Biochemist: The target is the substrate-binding subunit of an HI0074 family nucleotidyltransferase from Clostridia. Its sequence is: MSNFEHRIENFKKSVERLEEALAEYNTTKSTTVRDGAIHRFKLCTELAWKTTREYLAEQGFMELNSPKTVMREASSYKIIDDQDTWIQILNDRNLTFHVYDDKIADEIVKRVGTSHILALKQLLEYLTDK

The starting minibinder has 76 residues: SIVRRLDQLLEEVYGLMYQAEQLIERLEASGAPPEKVEAAQATLDALEKTESHIALAIYKQKEANKAAGISDDEDQ

The predicted pose of the binder on its target:
């Protein structure tokens, strides 16, 4: 299995673990489970944009030195469908260090469960077919 | 706008984080002493904290703009 295939497998596992935590949060509403889901979202997002960076670099793209630059290029090449959602994903990932604030944590987990998980799954599907 | 300037600052921090990542890769590839790799990692860790505080500043400014009934482009 190539290094890129290993990255895709890790990204896939991270999405599965995030889905599990979101499902548990939907039934328990536990702030511990919420915070766990947000932690999994952070790791999943890291894998997502860095795997996308590697894919784009293999295609010859240069100067991919920020997550937003990577995802703008991904949008330009139709790897992702919704650039604005991905910008919000990256902003929420940056806020995960502040989830000790319940308002921030609740807002993040709501967006993760309603929009971000779908965007993450779409990207995983695209990269898996490569 | 304040939000736009903070976003630009965040892009600069990502550029520095990328340079720090490249330095760590070069040090590991050259077999550098572990303390040099650890020092470079400490810089990256500090930049990640900087990134998170800029993100919080952006969040707070957007909340202030919403409360004032202005767009993020109008907080100049």
């Amino acid at each position: 299995m190539s290094n890129f295939e290993h990255r895709i497998e890790n990204f896939k596992k991270s999405v599965e673990r995030l889905e599990e935590a979101l499902a548990e949060y939907n039934t328990t509403k536990s702030t511990t489970v919420r915070d766990g889901a947000i932690h999994r979202f952070k790791l999943c997002t890291e894998l997502a944009w860095k795997t996308t960076r590697e894919y784009l670099a293999e295609q010859g793209f240069m100067e991919l030195n920020s997550p937003k630059t990577v995802m703008r290029e991904a949008s330009s090449y139709k790897i992702i469908d919704d650039q604005d959602t991905w910008i919000q994903i990256l902003n929420d990932r940056n806020l995960t260090f502040h989830v000790y604030d319940d308002k921030i944590a609740d807002e993040i987990v709501k967006r993760v469960g309603t929009s971000h998980i779908l965007a993450l799954k779409q990207l995983l599907e695209y990269l898996t077919d490569k | 706008s304040i939000v736009r300037r903070l976003d630009q600052l965040l892009e600069e921090v990502y550029g520095l984080m990328y340079q720090a990542e490249q330095l760590i890769e070069r040090l590991e590839a050259s077999g550098a002493p572990p303390e040099k790799v650890e020092a470079a990692q400490a810089t990256l860790d500090a930049l990640e904290k900087t990134e998170s505080h800029i993100a919080l500043a952006i969040y707070k400014q957007k909340e202030a703009n919403k409360a004032a009934g202005i767009s993020d482009d109008e907080d100049q």

Where does it sit?

Structural biologist: Binder helix 1 runs past the target's Asn65, Ser66, Pro67 and Lys68. Helix 2 lies along the target's Arg93 to His98 and reaches Lys103, Ile104 and Glu107. These structures are computed, so every effect on binding is a prediction rather than a measurement.

Biochemist: Call the best design so far the parent. What happens when the binder takes Glu11 to Gln, Ser52 to Ile, Leu56 to Asn and Tyr59 to Gln?

Structural biologist: In the parent, Glu11 hydrogen-bonds to target Ser66, Ser52 meets Phe97 and His98, Leu56 rests on His98, and Tyr59 covers Leu95, Ile104 and Glu107. The variant is far inferior by the score and cannot be placed reliably. Disturbing both helices probably removes too much support, though no single mutation can be blamed.

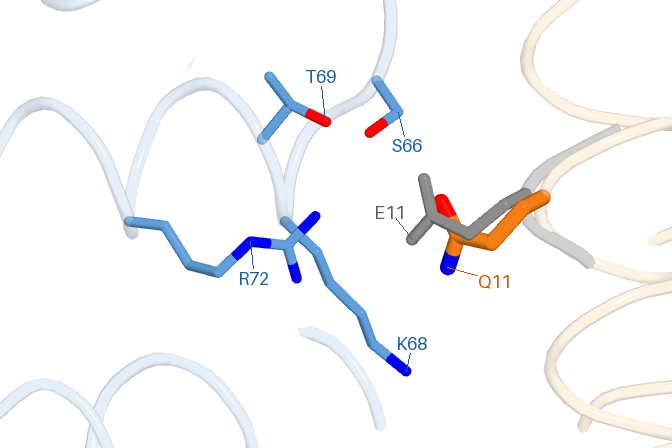
Glu11 to Gln, overlaid on the parent's pose, with the old side chain gray, the new one orange, and target Ser66, Lys68, Thr69 and Arg72 blue. These views use one predicted model apiece and draw its polar contacts as dashes; only those that persist from model to model count as bonds in the text.

Biochemist: And Ser52 to Gln alone?

Structural biologist: The serine lies against target Phe97 and makes a backbone hydrogen bond with His98. The score is about level, so the parent stays. Glutamine keeps the Phe97 contact, but the His98 bond goes, as do binder Glu51's packing against Asn94 and Tyr59's bond to Glu107. The contacts don't explain why this costs so little.

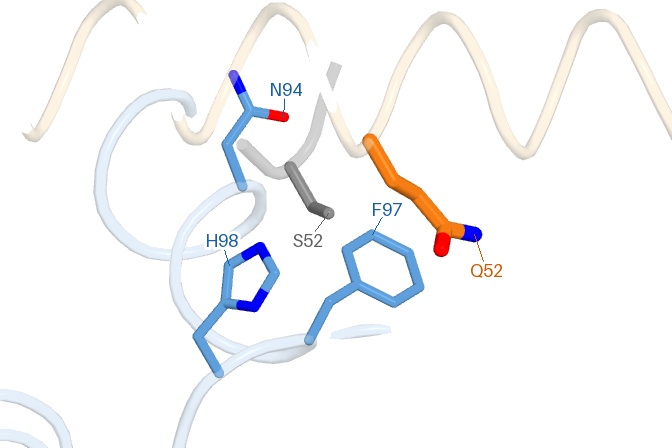
Ser52 to Gln, beside target Asn94, Phe97 and His98.

Biochemist: What about Tyr14 to Gly, Glu51 to Val, Ala55 to Arg and Leu56 to Arg?

Structural biologist: Tyr14 covers target Ser66 and Pro67 and hydrogen-bonds to Asn94. Glu51 pairs with Arg93 and, like Ala55, touches Asn94, while Leu56 meets His98. By the score this variant is far inferior, and no dependable binding arrangement emerges. Losing a ring while crowding in two arginines may spoil the fit.

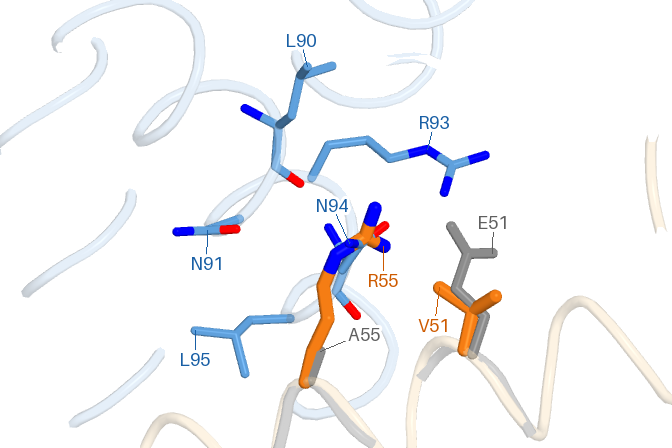
Ala55 to Arg and Glu51 to Val, overlaid on the parent's pose near target Arg93, Asn94 and Leu95.

Biochemist: How about Tyr18 to Gln, Glu21 to Arg, Glu51 to Thr and Tyr59 to Glu?

Structural biologist: Tyr18 touches target Asn65, Glu21 forms salt bridges with Lys50 and Arg53, Glu51 pairs with Arg93, and Tyr59 spans Leu95, Ile104 and Glu107. The result is inferior by the score, with an uncertain placement. Repulsion could contribute, since Arg21 would face positive target residues and Glu59 a negative one.

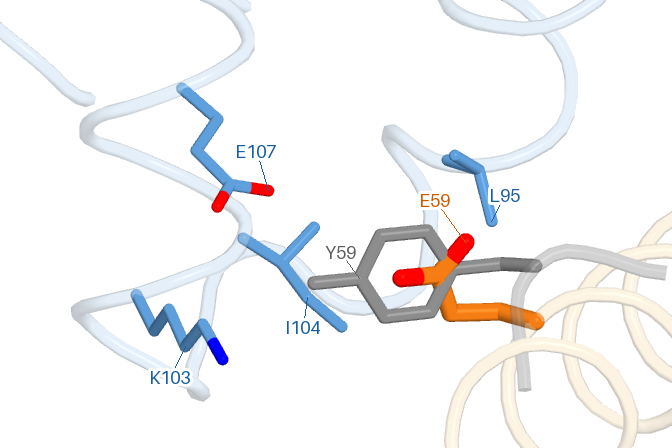
Tyr59 to Glu, with target Leu95, Lys103, Ile104 and Glu107.

Biochemist: What does Gly15 to Pro do?

Structural biologist: This helix 1 glycine only grazes target Asn65. The score is essentially unchanged, and the mutation is not kept. Proline also just brushes Asn65, while binder Tyr18 loses its packing there. Proline often strains a helix, but no net penalty shows here.

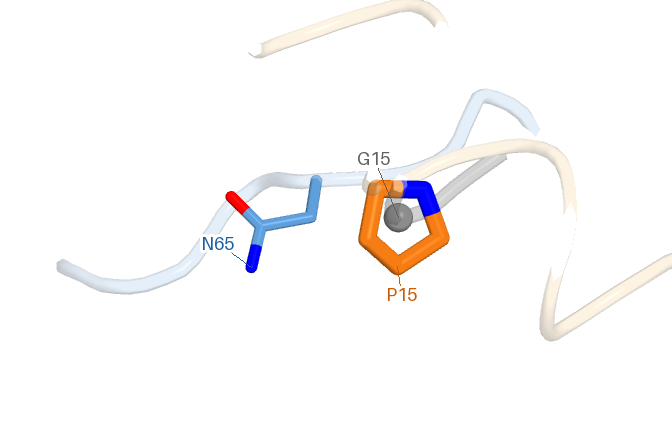
Gly15 to Pro, near target Asn65.

Biochemist: And Tyr14 to His?

Structural biologist: The tyrosine sits on target Ser66 and Pro67, where a loop enters a helix, and bonds to Asn94. Histidine is superior by the score, and this variant becomes the parent. It keeps the packing without the hydrogen bond. A ring seems useful here, while tyrosine's longer, hydroxyl-tipped shape may fit less comfortably.

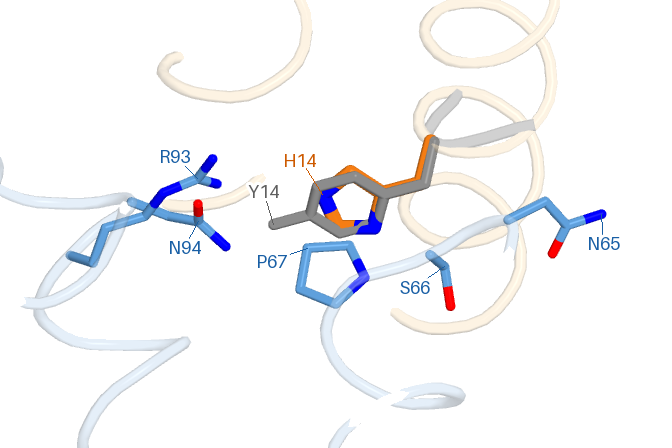
Tyr14 to His, with target Ser66, Pro67 and Asn94.

Biochemist: From there, what about His14 to Phe, Gly15 to Ser, Ser30 to Ala and Glu51 to Gln?

Structural biologist: His14 covers target Ser66 and Pro67, Gly15 skims Asn65, Ser30 has no lasting contact, and Glu51 engages Arg93 and Asn94. The variant roughly ties with the parent, which stays. Phe14 keeps the packing and adds Asn94, Gln51 loses the salt bridge and only brushes the target, and binder Tyr18 gains target Arg53. Gains and losses may cancel, or each may matter little.

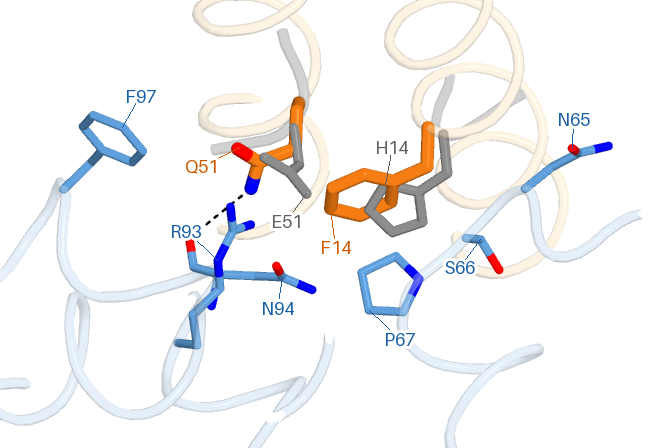
His14 to Phe and Glu51 to Gln, with target Ser66, Pro67, Arg93 and Asn94.

Biochemist: How does Glu11 to Ile fare?

Structural biologist: Glu11 hydrogen-bonds to target Ser66 and lies against Lys68. The score ranks isoleucine as inferior. It makes no persistent contact, and binder Asp7 loses its salt bridge to Lys68. This polar patch probably prefers a long hydrogen-bond acceptor to a branched hydrocarbon.

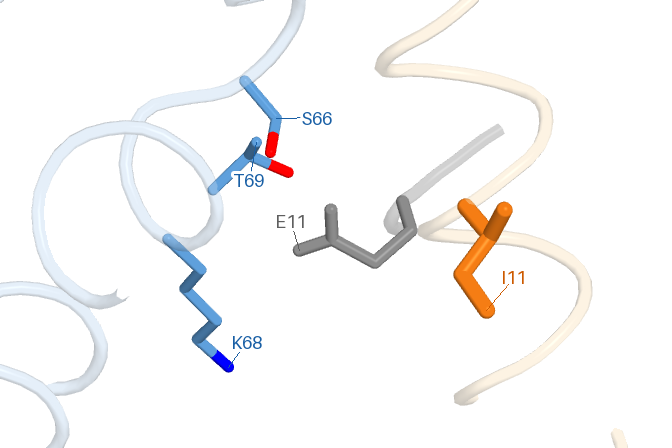
Glu11 to Ile, beside target Ser66, Lys68 and Thr69.

Biochemist: And His14 to Met?

Structural biologist: The histidine ring rests against target Ser66 and Pro67. This variant is inferior by the score. Methionine touches Pro67 and Asn94 but leaves Ser66, and binder Tyr18's new contacts with target Trp49 and Arg53 don't compensate. A flexible chain may cover this corner less well than a flat ring.

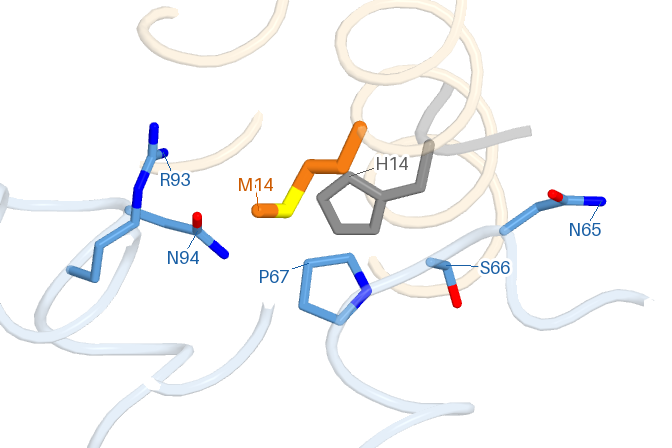
His14 to Met, with target Ser66, Pro67 and Asn94.

Biochemist: What happens with Glu51 to Leu?

Structural biologist: Glu51, on helix 2, forms a salt bridge with target Arg93 and touches Asn94. Leucine proves superior by the score and is carried forward. It retains the Asn94 contact, while binder Glu48 takes over Arg93 and settles against Phe97. The likely benefit is nonpolar packing at position 51, with a neighbor supplying the charge pair.

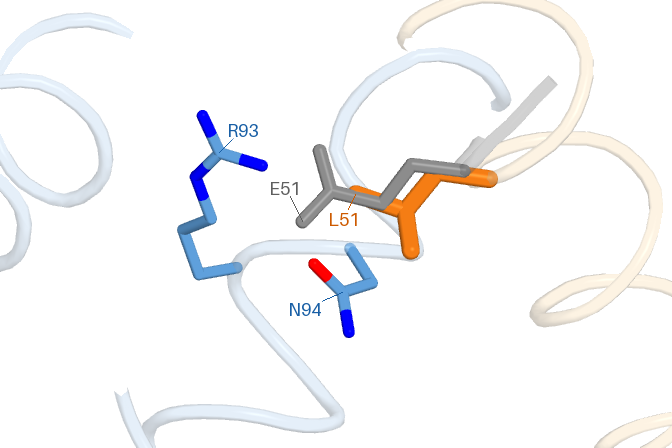
Glu51 to Leu, beside target Arg93 and Asn94.

Biochemist: What about Asp7 to Glu?

Structural biologist: Asp7, early in helix 1, pairs with target Lys68. The score hardly moves, so aspartate stays. Glutamate carries the same charge but finds no regular partner, suggesting that this salt bridge contributes little.

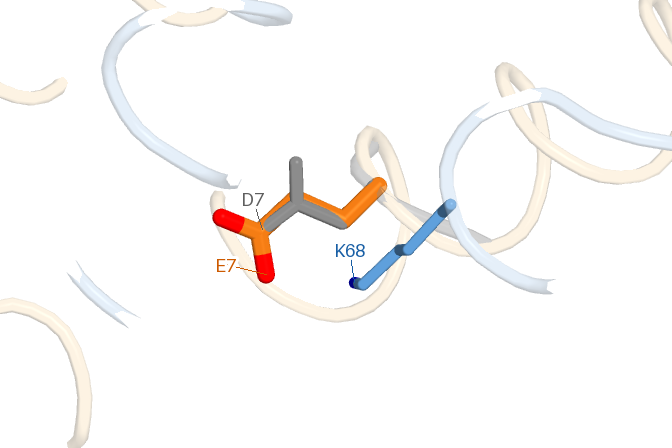
Asp7 to Glu, near target Lys68.

Biochemist: And Leu51 to Gln, Ser52 to Gln, Ala55 to Gly and Leu56 to Phe together?

Structural biologist: Leu51 meets target Asn94, Ser52 meets Phe97 and His98, Ala55 lies on Asn94 and Leu95, and Leu56 touches His98. The combination is inferior by the score. Phe56 adds Leu95, but Gly55 scarcely reaches the target, the backbone bond to His98 disappears, and binder Glu48 loses Arg93 and Phe97. Those losses plausibly outweigh the gain, though the mutations' effects can't be separated.

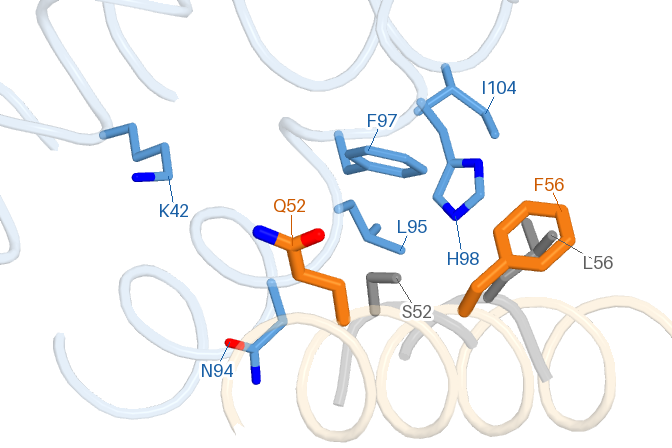
Ser52 to Gln and Leu56 to Phe, with target Asn94, Leu95, Phe97 and His98.

Biochemist: What does Ser52 to Glu do?

Structural biologist: Serine has its packing with target Phe97 and its backbone bond with His98. By the score, glutamate is inferior. Both contacts survive, but binder Glu48 comes away from Phe97. Since glutamine alone is tolerated in the starting design, charge is a likelier cause than size, perhaps through repulsion of Glu48 one helical turn away.

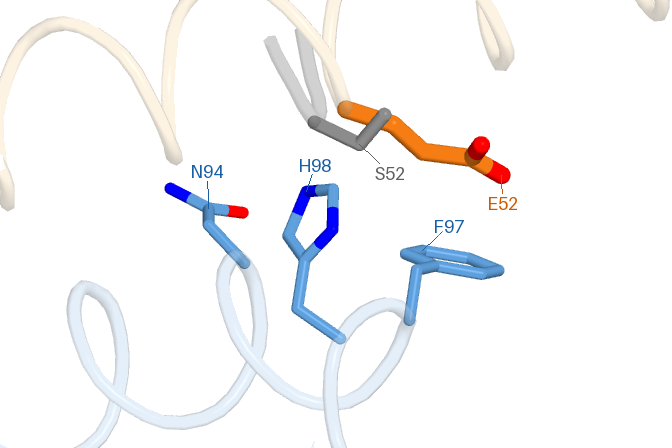
Ser52 to Glu, beside target Asn94, Phe97 and His98.

Biochemist: How about Leu10 to Thr, Leu16 to Lys, Gln19 to Asn and Ala55 to Gly?

Structural biologist: Leu10 grazes target Asn94, Leu16 and Gln19 have no sustained target contact, and Ala55 sits against Asn94 and Leu95. This variant is superior by the score, and all four mutations enter the parent. Thr10 and Gly55 touch only lightly, Lys16 and Asn19 stay off the interface, and binder Asp7 loses its bridge to Lys68. These contacts don't explain the gain, and no one mutation can take the credit.

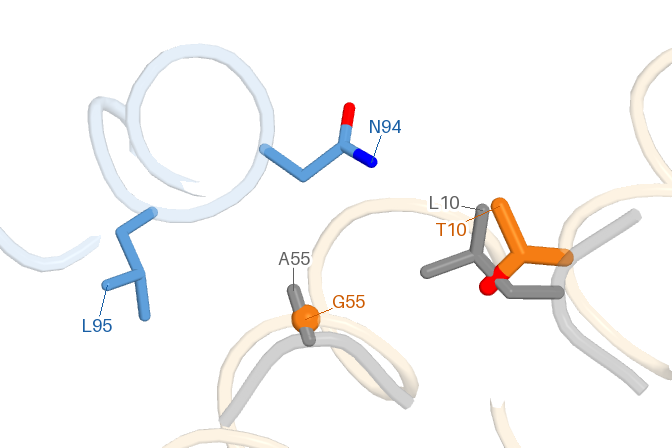
Ala55 to Gly and Leu10 to Thr, near target Asn94 and Leu95.

Biochemist: And Leu56 to Ser?

Structural biologist: Leu56 leans on target His98. The change gives a variant that is inferior by the score. Serine still touches His98, but its small polar side chain probably buries less of the ring.

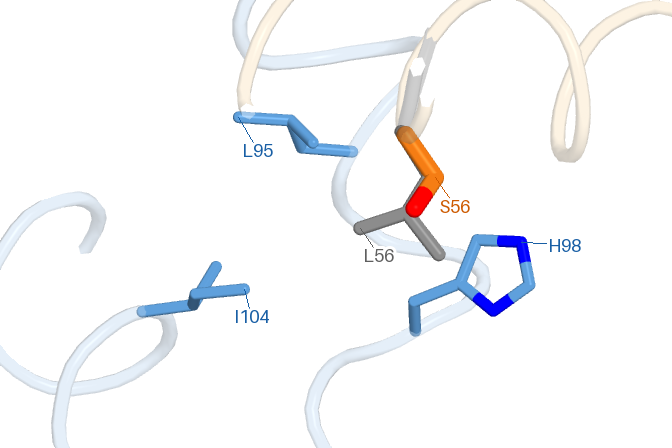
Leu56 to Ser, with target Leu95, His98 and Ile104.

Biochemist: What about Leu51 to Met?

Structural biologist: Leucine sits against target Asn94. Methionine comes out inferior by the score, although it keeps that contact and binder Asp7 regains Lys68. The contacts offer no clear reason; leucine's compact, branched shape may simply fit better.

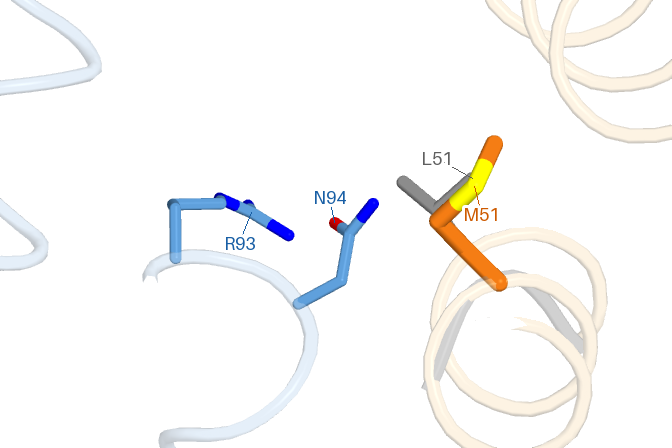
Leu51 to Met, beside target Arg93 and Asn94.

Biochemist: Which design is best overall?

Structural biologist: The one carrying Leu10 to Thr, Tyr14 to His, Leu16 to Lys, Gln19 to Asn, Glu51 to Leu and Ala55 to Gly. It is far superior to the start by the score, and its interface is predicted with confidence. Its sequence is: SIVRRLDQLTEEVHGKMYNAEQLIERLEASGAPPEKVEAAQATLDALEKTLSHIGLAIYKQKEANKAAGISDDEDQ

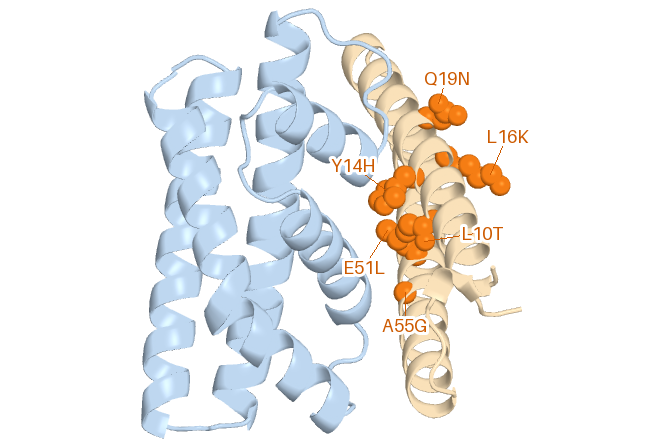
The final complex, with the target pale blue, the binder pale orange, and side chains that differ from the start as orange spheres.

Biochemist: So what does this target want from a binder?

Structural biologist: On helix 1, the predictions favor Glu11 against target Ser66 and Lys68, and a compact ring at position 14 over Ser66 and Pro67. Histidine suits that spot, and phenylalanine is tolerated in one combination. Binder Tyr18 and Glu21 extend the modeled interface to Asn65 and Lys50.

On helix 2, they favor leucine at 51 against target Asn94, with binder Glu48 pairing with Lys42 and Arg93. They also favor an uncharged polar residue such as serine at 52, beside Phe97 and His98, and leucine at 56 on His98. Binder Tyr59 covers Leu95 and Ile104 and bonds to Glu107, while Glu63 pairs with Lys103, though neither is tested alone.

They disfavor isoleucine at binder position 11, methionine at 14 or 51, glutamate at 52 and serine at 56. Replacing several interface residues at once is usually costly, whereas the salt bridge from binder Asp7 to target Lys68 appears dispensable.